Biochemist: Our target is enamine deaminase RidA from Streptomycetaceae, a family known for clearing reactive enamine and imine intermediates. Its sequence is:
Target: MSRELIVRGKVPGYRYSPGVVVGDTAYLAGHFGVDGEGKLVADDVAGQGRRALENMGATLAAAGMRLGDVVSMRVWLTTYDDMPAFDAVYGEFFATDPPARTAFMVQRLPLGAAVELDAIAVRDSAEVKARLA

Biochemist: The binder is an antibody Fv, with this starting pair of chains:
Starting design: VH: DVQLQESGPSLVKPSQTLSLTCSVTGDDIAYDRWSWIRKFPGNRLEYMGFVFPGDNTLYNPSLKSRISITRDTSKNQYYLDLNSVTTEDTATYYCANRDWQYWGQGTLVTVSA VL: DIVLTQSPATLSVTPGNSVSLSCRASQSINIFLHWYQQKSHESPRLLIKYATILQSGIPSRFSGSGSGTDFTLSINSVETEDFGMYFCQQSHDGKRTFGGGTKLEIK

This is the structural model for those sequences.
Amino acid sequence: MSRELIVRGKVPGYRYSPGVVVGDTAYLAGHFGVDGEGKLVADDVAGQGRRALENMGATLAAAGMRLGDVVSMRVWLTTYDDMPAFDAVYGEFFATDPPARTAFMVQRLPLGAAVELDAIAVRDSAEVKARLA
Amino acid sequence: DVQLQESGPSLVKPSQTLSLTCSVTGDDIAYDRWSWIRKFPGNRLEYMGFVFPGDNTLYNPSLKSRISITRDTSKNQYYLDLNSVTTEDTATYYCANRDWQYWGQGTLVTVSA
Amino acid sequence: DIVLTQSPATLSVTPGNSVSLSCRASQSINIFLHWYQQKSHESPRLLIKYATILQSGIPSRFSGSGSGTDFTLSINSVETEDFGMYFCQQSHDGKRTFGGGTKLEIK
Repeated sequence: MSRELIVRGKVPGYRYSPGVVVGDTAYLAGHFGVDGEGKLVADDVAGQGRRALENMGATLAAAGMRLGDVVSMRVWLTTYDDMPAFDAVYGEFFATDPPARTAFMVQRLPLGAAVELDAIAVRDSAEVKARLA
Repeated sequence: DVQLQESGPSLVKPSQTLSLTCSVTGDDIAYDRWSWIRKFPGNRLEYMGFVFPGDNTLYNPSLKSRISITRDTSKNQYYLDLNSVTTEDTATYYCANRDWQYWGQGTLVTVSA
Repeated sequence: DIVLTQSPATLSVTPGNSVSLSCRASQSINIFLHWYQQKSHESPRLLIKYATILQSGIPSRFSGSGSGTDFTLSINSVETEDFGMYFCQQSHDGKRTFGGGTKLEIK
């Protein structure tokens, strides 16, 4: 089984792929709320989170996938005070039937960022077939 | 505890550059974002901008052509330069950390001929 | 720009009584509203983050509520050290703006 490398959005000079696809599964690197030059677009979690999710959508689109195909999300924050603010933005993208999610607090993030996201996506997985109890 | 302290001239002439220093203790400025805010006479507060690791900046659009925020991580200081000042730039200037929990004491800068 | 309108401009209160301070946004800012206290000759002090989150070291008599366009800072049983200026500040969609302030003074 071979891999496809997603290269869109790579920050030059670092050793990573923005995403790696094996079969129908995409493994995404950490995403930040950055512009095309790699600079943070906002000073706070809301603006950064919104742009990080948009950037993640663009990374997935390069592999023929979309945010609806995300099945697992990880959220790194630098304070739990930011969790309600991040969740308000997150709900704009995942209003119903959201992916699995784990949130962490870390001391610092690269770029002086307020939030970093990664995800695992599975191609064409957005439709909910059952609700298991 | 994080402590911030502003320093610089209290009087600047119109058309000159207003230059201020923020000295930080209790944290390393290299790894986070830091900001400037000002308060005009009459209690109007205005966000000015942030500086980030790697010296990237975000500025209030109303100031973008005149403002520069820079850092010297070896001195644990960051700086405000505001070009081409007028009397309307008379204000108390504050530096503050990423979440505006910690502020400096403020320094009044008067712009007058 | 998002405009924050604080009311009243001045609020007179006898210590021991409770007060509420209003901040209204010109458009929805969800929960992205913060409250500061500023006493004479002091720097602003962050009280409440994201409309409702009381900051460490702030007395529990302070509380915040609201979302969308209408926000309230409540002070239960005002104490003499509470007199001063109160500002709301929004952080929705990048540019941070402040309200014009409410002066809380002794009646």

Biochemist: How does it sit?

Structural biologist: Across one face of the target. The heavy chain covers the loop from K39 to D43, plus R108, L111 and G112. The light chain covers the helical stretch around D81, D82, P84 and A85, and reaches A46. H:D27 pairs with R108 and L:R96 with D43, both as salt bridges, while H:L58 packs on V41, A42 and D43. Prefixed residues are the binder's, bare ones the target's, and numbering runs sequentially along each chain. Structures and binding changes alike are a model's calculations; none has been observed in an experiment.

Biochemist: Take H:R33K+H:F50H+H:L58W, with R33 in CDR-H1 and the others in CDR-H2. Does this variant confer improved recognition?

Structural biologist: No, recognition is predicted to worsen greatly, so the reference stays. H:R33 hydrogen-bonds to the backbone of D43 and G112; lysine forms a salt bridge with D43 instead. H:H50 adds a hydrogen bond to D43, but H:W58 loses the packing on V41 and A42. That lost apolar cover may outweigh the new polar contacts, though the three swaps can't be separated.

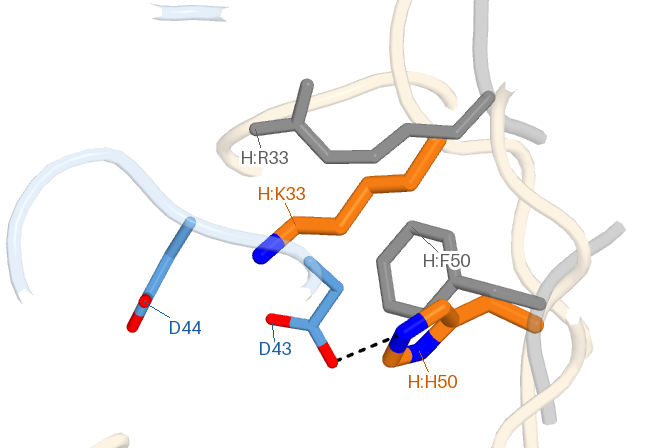
H:R33K and H:F50H beside target residues D43 and D44, with old side chains gray, new ones orange and the target's residues blue. Dashes in these pictures mark polar contacts in a single prediction; the description keeps to bonds found in a majority of the models.

Biochemist: Next, H:G54K in CDR-H2 with H:R98K in CDR-H3. What is the expected affinity change?

Structural biologist: An increase, and this variant becomes the reference. H:G54 has no steady contact with the target, whereas H:K54 hydrogen-bonds to Y14. H:R98 only grazes T78 and Q107, and H:K98 only grazes T78. The new bond at 54 is the likelier source of the gain, but neither swap is tested alone.

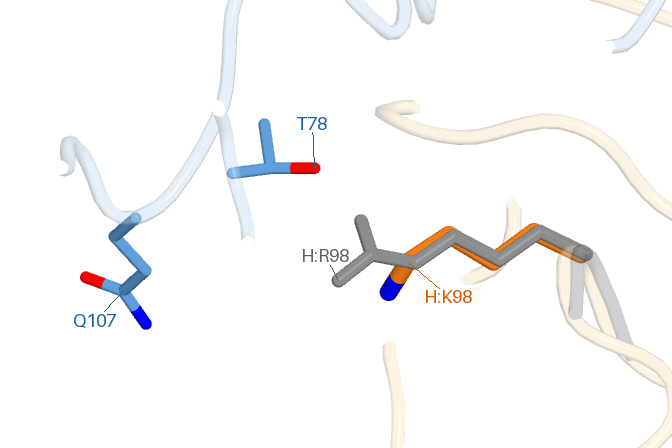
H:R98K near target residues T78 and Q107.

Biochemist: Now two CDR-L1 swaps, L:N30S+L:F32L. Weaker or stronger?

Structural biologist: Stronger, by prediction, and it becomes the reference. Residue 30 lightly touches A88 either way. L:F32 packs on A46 and A85; L:L32 keeps A46 and gives up A85. The contacts therefore don't explain the gain. They show only that leucine can still offer an apolar surface to A46.

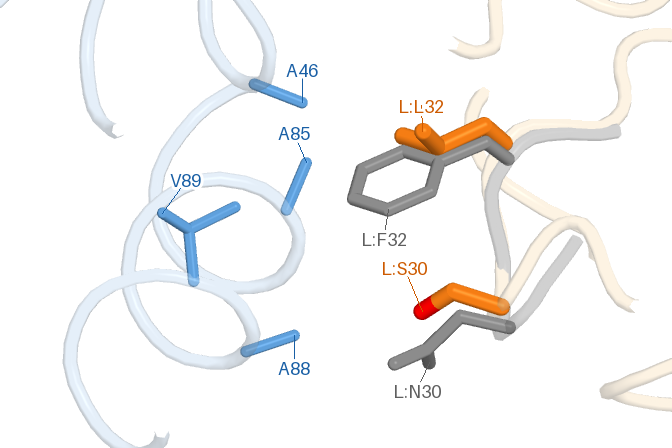
L:F32L and L:N30S with target residues A46, A85, A88 and V89.

Biochemist: H:L58S in CDR-H2, joined by L:I31L in CDR-L1. Is recognition improved?

Structural biologist: No, the model has it much worse, and the reference is kept. H:L58 packs on V41, A42 and D43, while H:S58 makes only slight contact with D43. L:L31 still packs on P84 and A85, as isoleucine does. Serine is probably too small and polar to cover the V41–A42 surface. H:R33 also loses its hydrogen bond to the backbone of G112.

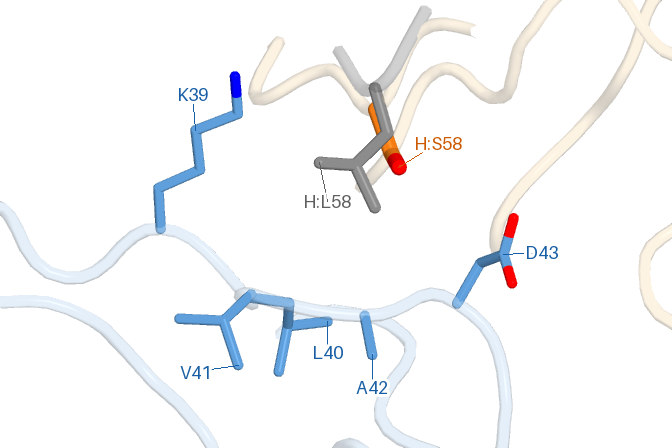
H:L58S facing target residues K39, L40, V41, A42 and D43.

Biochemist: H:R33L with L:S30F, both in first CDR loops. What affinity change is expected?

Structural biologist: A large decrease, so the reference is unchanged. The model doesn't place this variant dependably, so there are no new contacts to read. What leucine can't supply is clear: it has neither the charge nor the hydrogen-bonding groups with which H:R33 holds the backbone of D43 and G112. That may contribute, but L:S30F can't be excluded.

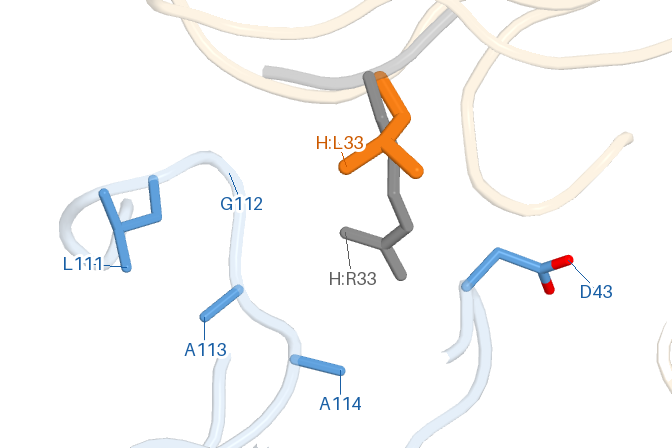
H:R33L laid onto the earlier design's pose, near target residues D43, L111, G112, A113 and A114.

Biochemist: H:D32E in CDR-H1 plus L:K49Q, a framework position beside CDR-L2. Weaker or stronger?

Structural biologist: Weaker, the prediction says, and the reference holds. Residue H:32 brushes G112 as either acid. L:K49 lies close to T79, D81 and D82; L:Q49 reaches only D81. Losing a positive charge beside two aspartates is a plausible cost, though the paired swap leaves it unproven.

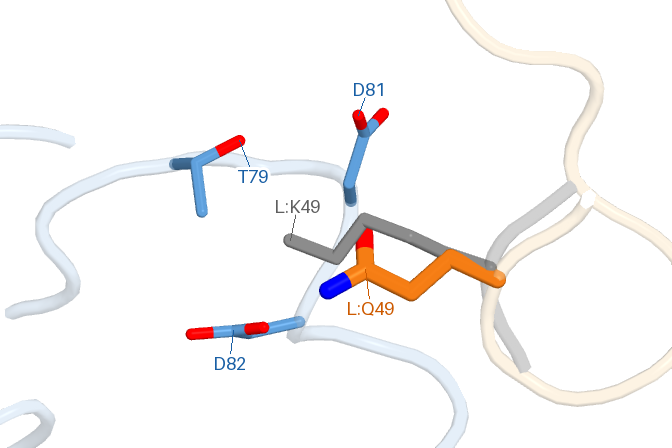
L:K49Q beside target residues T79, D81 and D82.

Biochemist: H:K98N in CDR-H3 with L:S91R in CDR-L3. Does the target recognize this variant better?

Structural biologist: No, recognition is predicted to worsen, and the reference remains. H:K98 has a slight contact with T78 that asparagine loses. L:S91 and L:R91 both touch D44 only lightly, so arginine's charge brings no salt bridge there. Elsewhere H:Y47 gains a hydrogen bond to D43, and L:K49 and L:R96 gain packing on D81 and D43. These contacts don't account for the loss.

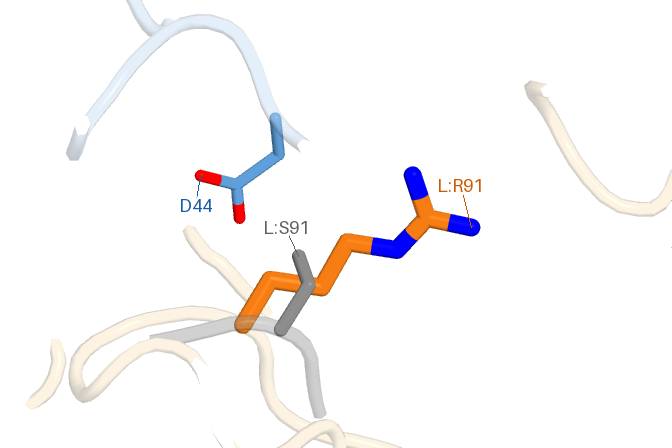
L:S91R near target residue D44.

Biochemist: H:D28Y and L:I31V, again in the first CDR loops. What is the expected change in affinity?

Structural biologist: A decrease, and the reference carries on. H:D28 and H:Y28 both make marginal contact with R108. L:I31 packs on P84 and A85, but L:V31 loses P84 and only just meets A85. Valine's smaller side chain probably covers this patch less well.

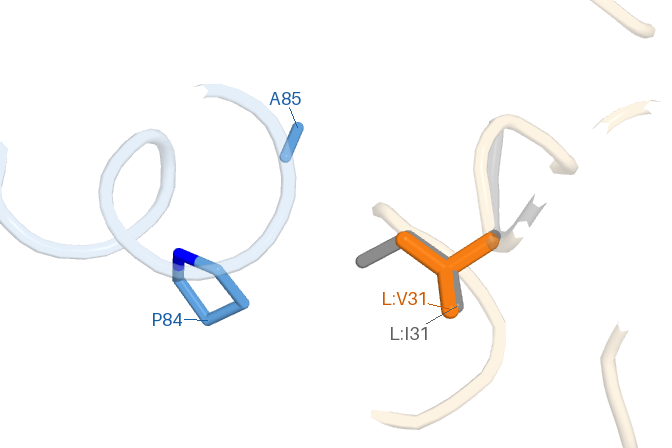
L:I31V against target residues P84 and A85.

Biochemist: H:P53Y in CDR-H2, L:I53S in CDR-L2 and L:R96P in CDR-L3. Weaker or stronger?

Structural biologist: Much weaker, as modelled, so the reference stands. In the reference, H:P53 packs on L111 and G112, L:I53 packs on D81 and P84, and L:R96 forms a salt bridge with D43. The variant has no trustworthy pose, so its own contacts can't be described. Proline certainly can't replace arginine's charge, but the blame can't be divided among the three.

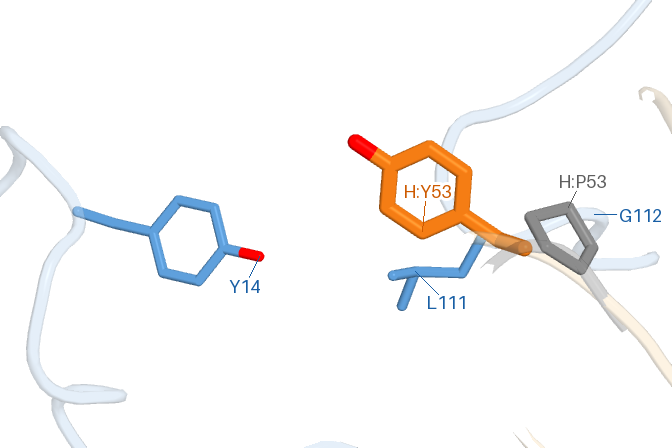
H:P53Y near target residues Y14, L111 and G112.

Biochemist: H:D27L in CDR-H1 with L:R96L in CDR-L3. Is this variant better at recognizing the target?

Structural biologist: No, recognition is predicted to be far worse, and the reference is retained. H:D27 has a salt bridge with R108; H:L27 has no steady contact. L:R96 has one with D43; L:L96 merely packs there. Leucine carries no charge, so both ion pairs vanish, which probably explains much of the loss. Their separate shares are unknown.

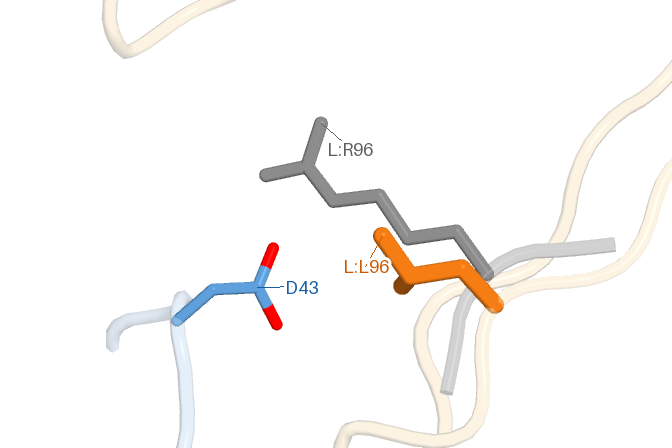
L:R96L beside target residue D43.

Biochemist: H:F52G in CDR-H2, H:W100Y in CDR-H3 and L:G94N in CDR-L3. What affinity change is expected?

Structural biologist: An increase, making this the new reference. H:G52 gives up phenylalanine's packing on L40 and D43. In return, H:Y100 hydrogen-bonds to D43, where tryptophan had no steady contact, and L:N94 hydrogen-bonds to the backbone of V41. H:D32 also gains a salt bridge with R108, and H:R33 one with D43. The added polar contacts probably outweigh the lost packing, but no single swap earns the credit.

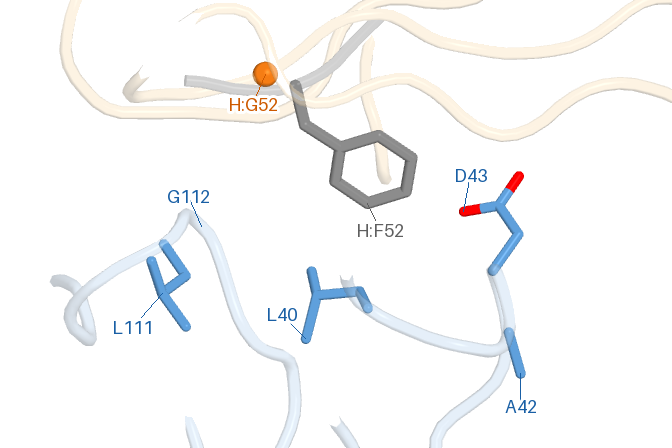
H:F52G near target residues L40, A42, D43, L111 and G112.

Biochemist: H:Y31L in CDR-H1, L:K49Y in the framework and L:N94I in CDR-L3. Weaker or stronger?

Structural biologist: Much weaker, by prediction; the reference stays put. H:L31 still packs on R108. L:K49 has a salt bridge with D82, which L:Y49 replaces with a hydrogen bond to D81 and packing there. L:I94 loses the hydrogen bond to V41's backbone, and L:Y50 loses its contacts with D44. Removing lysine's charge and asparagine's polar group likely hurts, in unknown proportion.

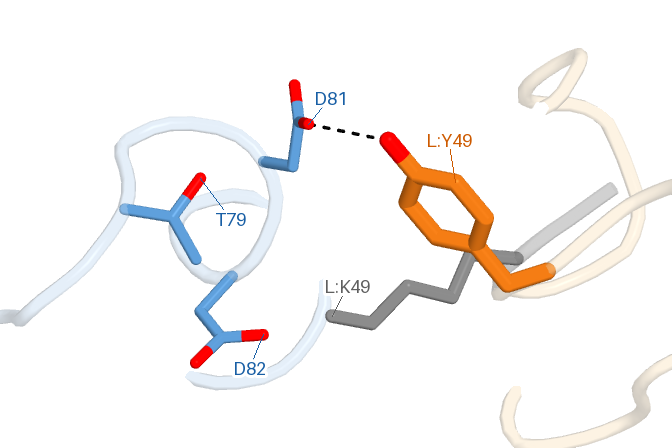
L:K49Y beside target residues T79, D81 and D82.

Biochemist: Two CDR-H2 swaps, H:F50Y+H:K54I. Does recognition improve?

Structural biologist: No, it is predicted to worsen greatly, leaving the reference as it was. H:F50 packs on L40 and D43; H:Y50 keeps only D43. H:I54 still packs on L111 but loses both the hydrogen bond to Y14 and the packing on it. H:Y47 also lets go of D43. Isoleucine can't hydrogen-bond through its side chain, a likely part of the cost.

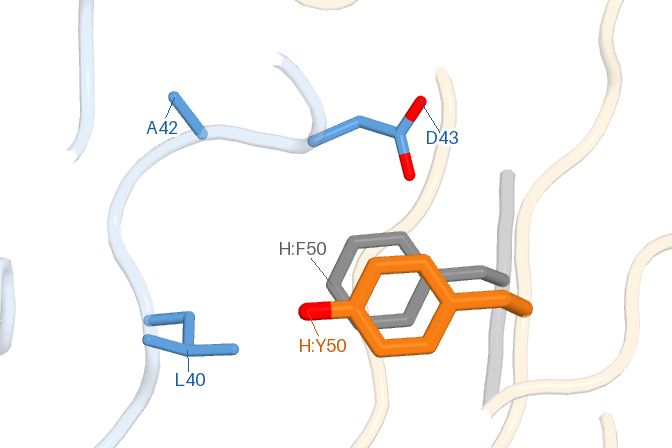
H:F50Y with target residues L40, A42 and D43.

Biochemist: H:L58Y in CDR-H2 and L:N94S in CDR-L3. What happens to the expected affinity?

Structural biologist: A decrease, so the reference is not replaced. H:L58 packs on V41 and A42, while H:Y58 scarcely meets V41. L:S94 sits near V41, A42 and D43 without asparagine's hydrogen bond. H:N56 gains contacts with L40, but H:D32 loses its salt bridge with R108. Less apolar cover from residue 58 is one plausible cause among several.

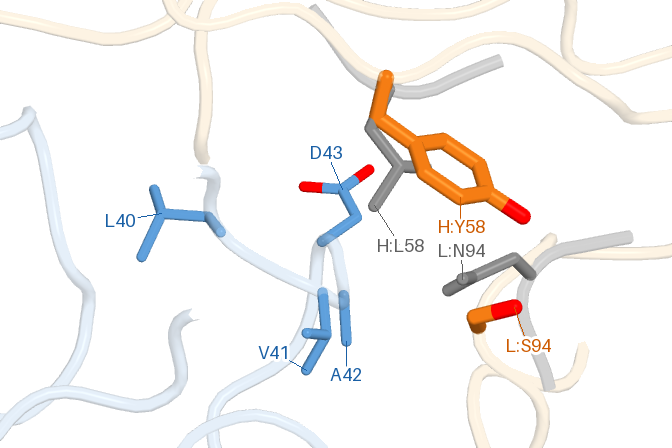
H:L58Y and L:N94S around target residues L40, V41, A42 and D43.

Biochemist: H:Y31L and L:L32D, both in CDR-L1 or its heavy-chain counterpart, with L:K49R in the framework. Weaker or stronger?

Structural biologist: Much weaker, the model suggests, and the reference is unchanged. There is no reliable pose to compare. In the reference, H:Y31 packs on R108, L:L32 on A46, and L:K49 pairs with D82. L:D32 would put a negative charge where an apolar side chain meets alanine, a plausible penalty. L:K49R keeps its positive charge, so charge loss at 49 can't be the reason.

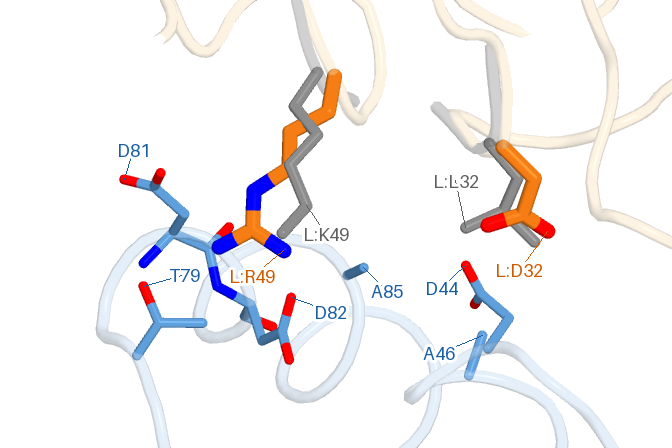
L:K49R and L:L32D laid onto the earlier design's pose, near target residues D44, A46, T79, D81, D82 and A85.

Biochemist: So which design ends up best?

Structural biologist: The reference carrying H:F52G+H:G54K+H:R98K+H:W100Y and L:N30S+L:F32L+L:G94N. It is predicted to bind far more strongly than the starting design.
Final design: VH: DVQLQESGPSLVKPSQTLSLTCSVTGDDIAYDRWSWIRKFPGNRLEYMGFVGPKDNTLYNPSLKSRISITRDTSKNQYYLDLNSVTTEDTATYYCANKDYQYWGQGTLVTVSA VL: DIVLTQSPATLSVTPGNSVSLSCRASQSISILLHWYQQKSHESPRLLIKYATILQSGIPSRFSGSGSGTDFTLSINSVETEDFGMYFCQQSHDNKRTFGGGTKLEIK

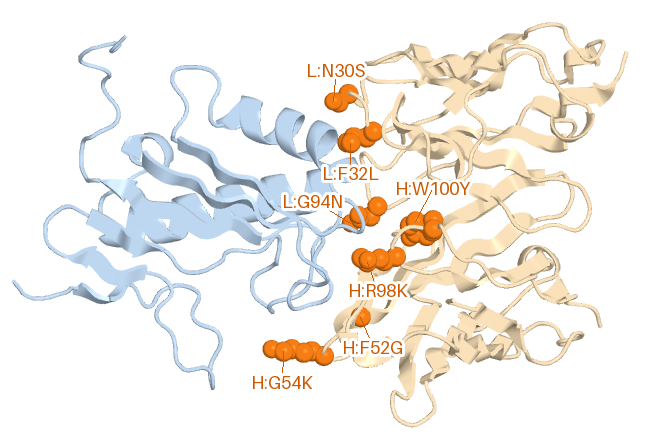
The whole final complex, with the target pale blue, the binder pale orange and the side chains that differ from the start shown as orange spheres.

Biochemist: What does this target want from a binder?

Structural biologist: The predictions favor matching its charges. Keep an acid at H:27 for R108, and arginine at H:33 and L:96 for D43. Keep lysine at L:49 near D81 and D82: glutamine, tyrosine and even arginine all appear in weaker variants, so charge alone may not suffice.

They also favor apolar cover: leucine at H:58 over V41 and A42, where tryptophan, serine and tyrosine all lose packing; phenylalanine at H:50; isoleucine at L:31 against P84 and A85; and leucine at L:32 on A46. Polar reach helps at the edges, with lysine at H:54 for Y14, tyrosine at H:100 for D43 and asparagine at L:94 for V41's backbone.

Avoid uncharged replacements at the ion pairs, and small or polar ones on the apolar patches. Since every variant combines swaps, these are leanings for each position, not isolated proofs.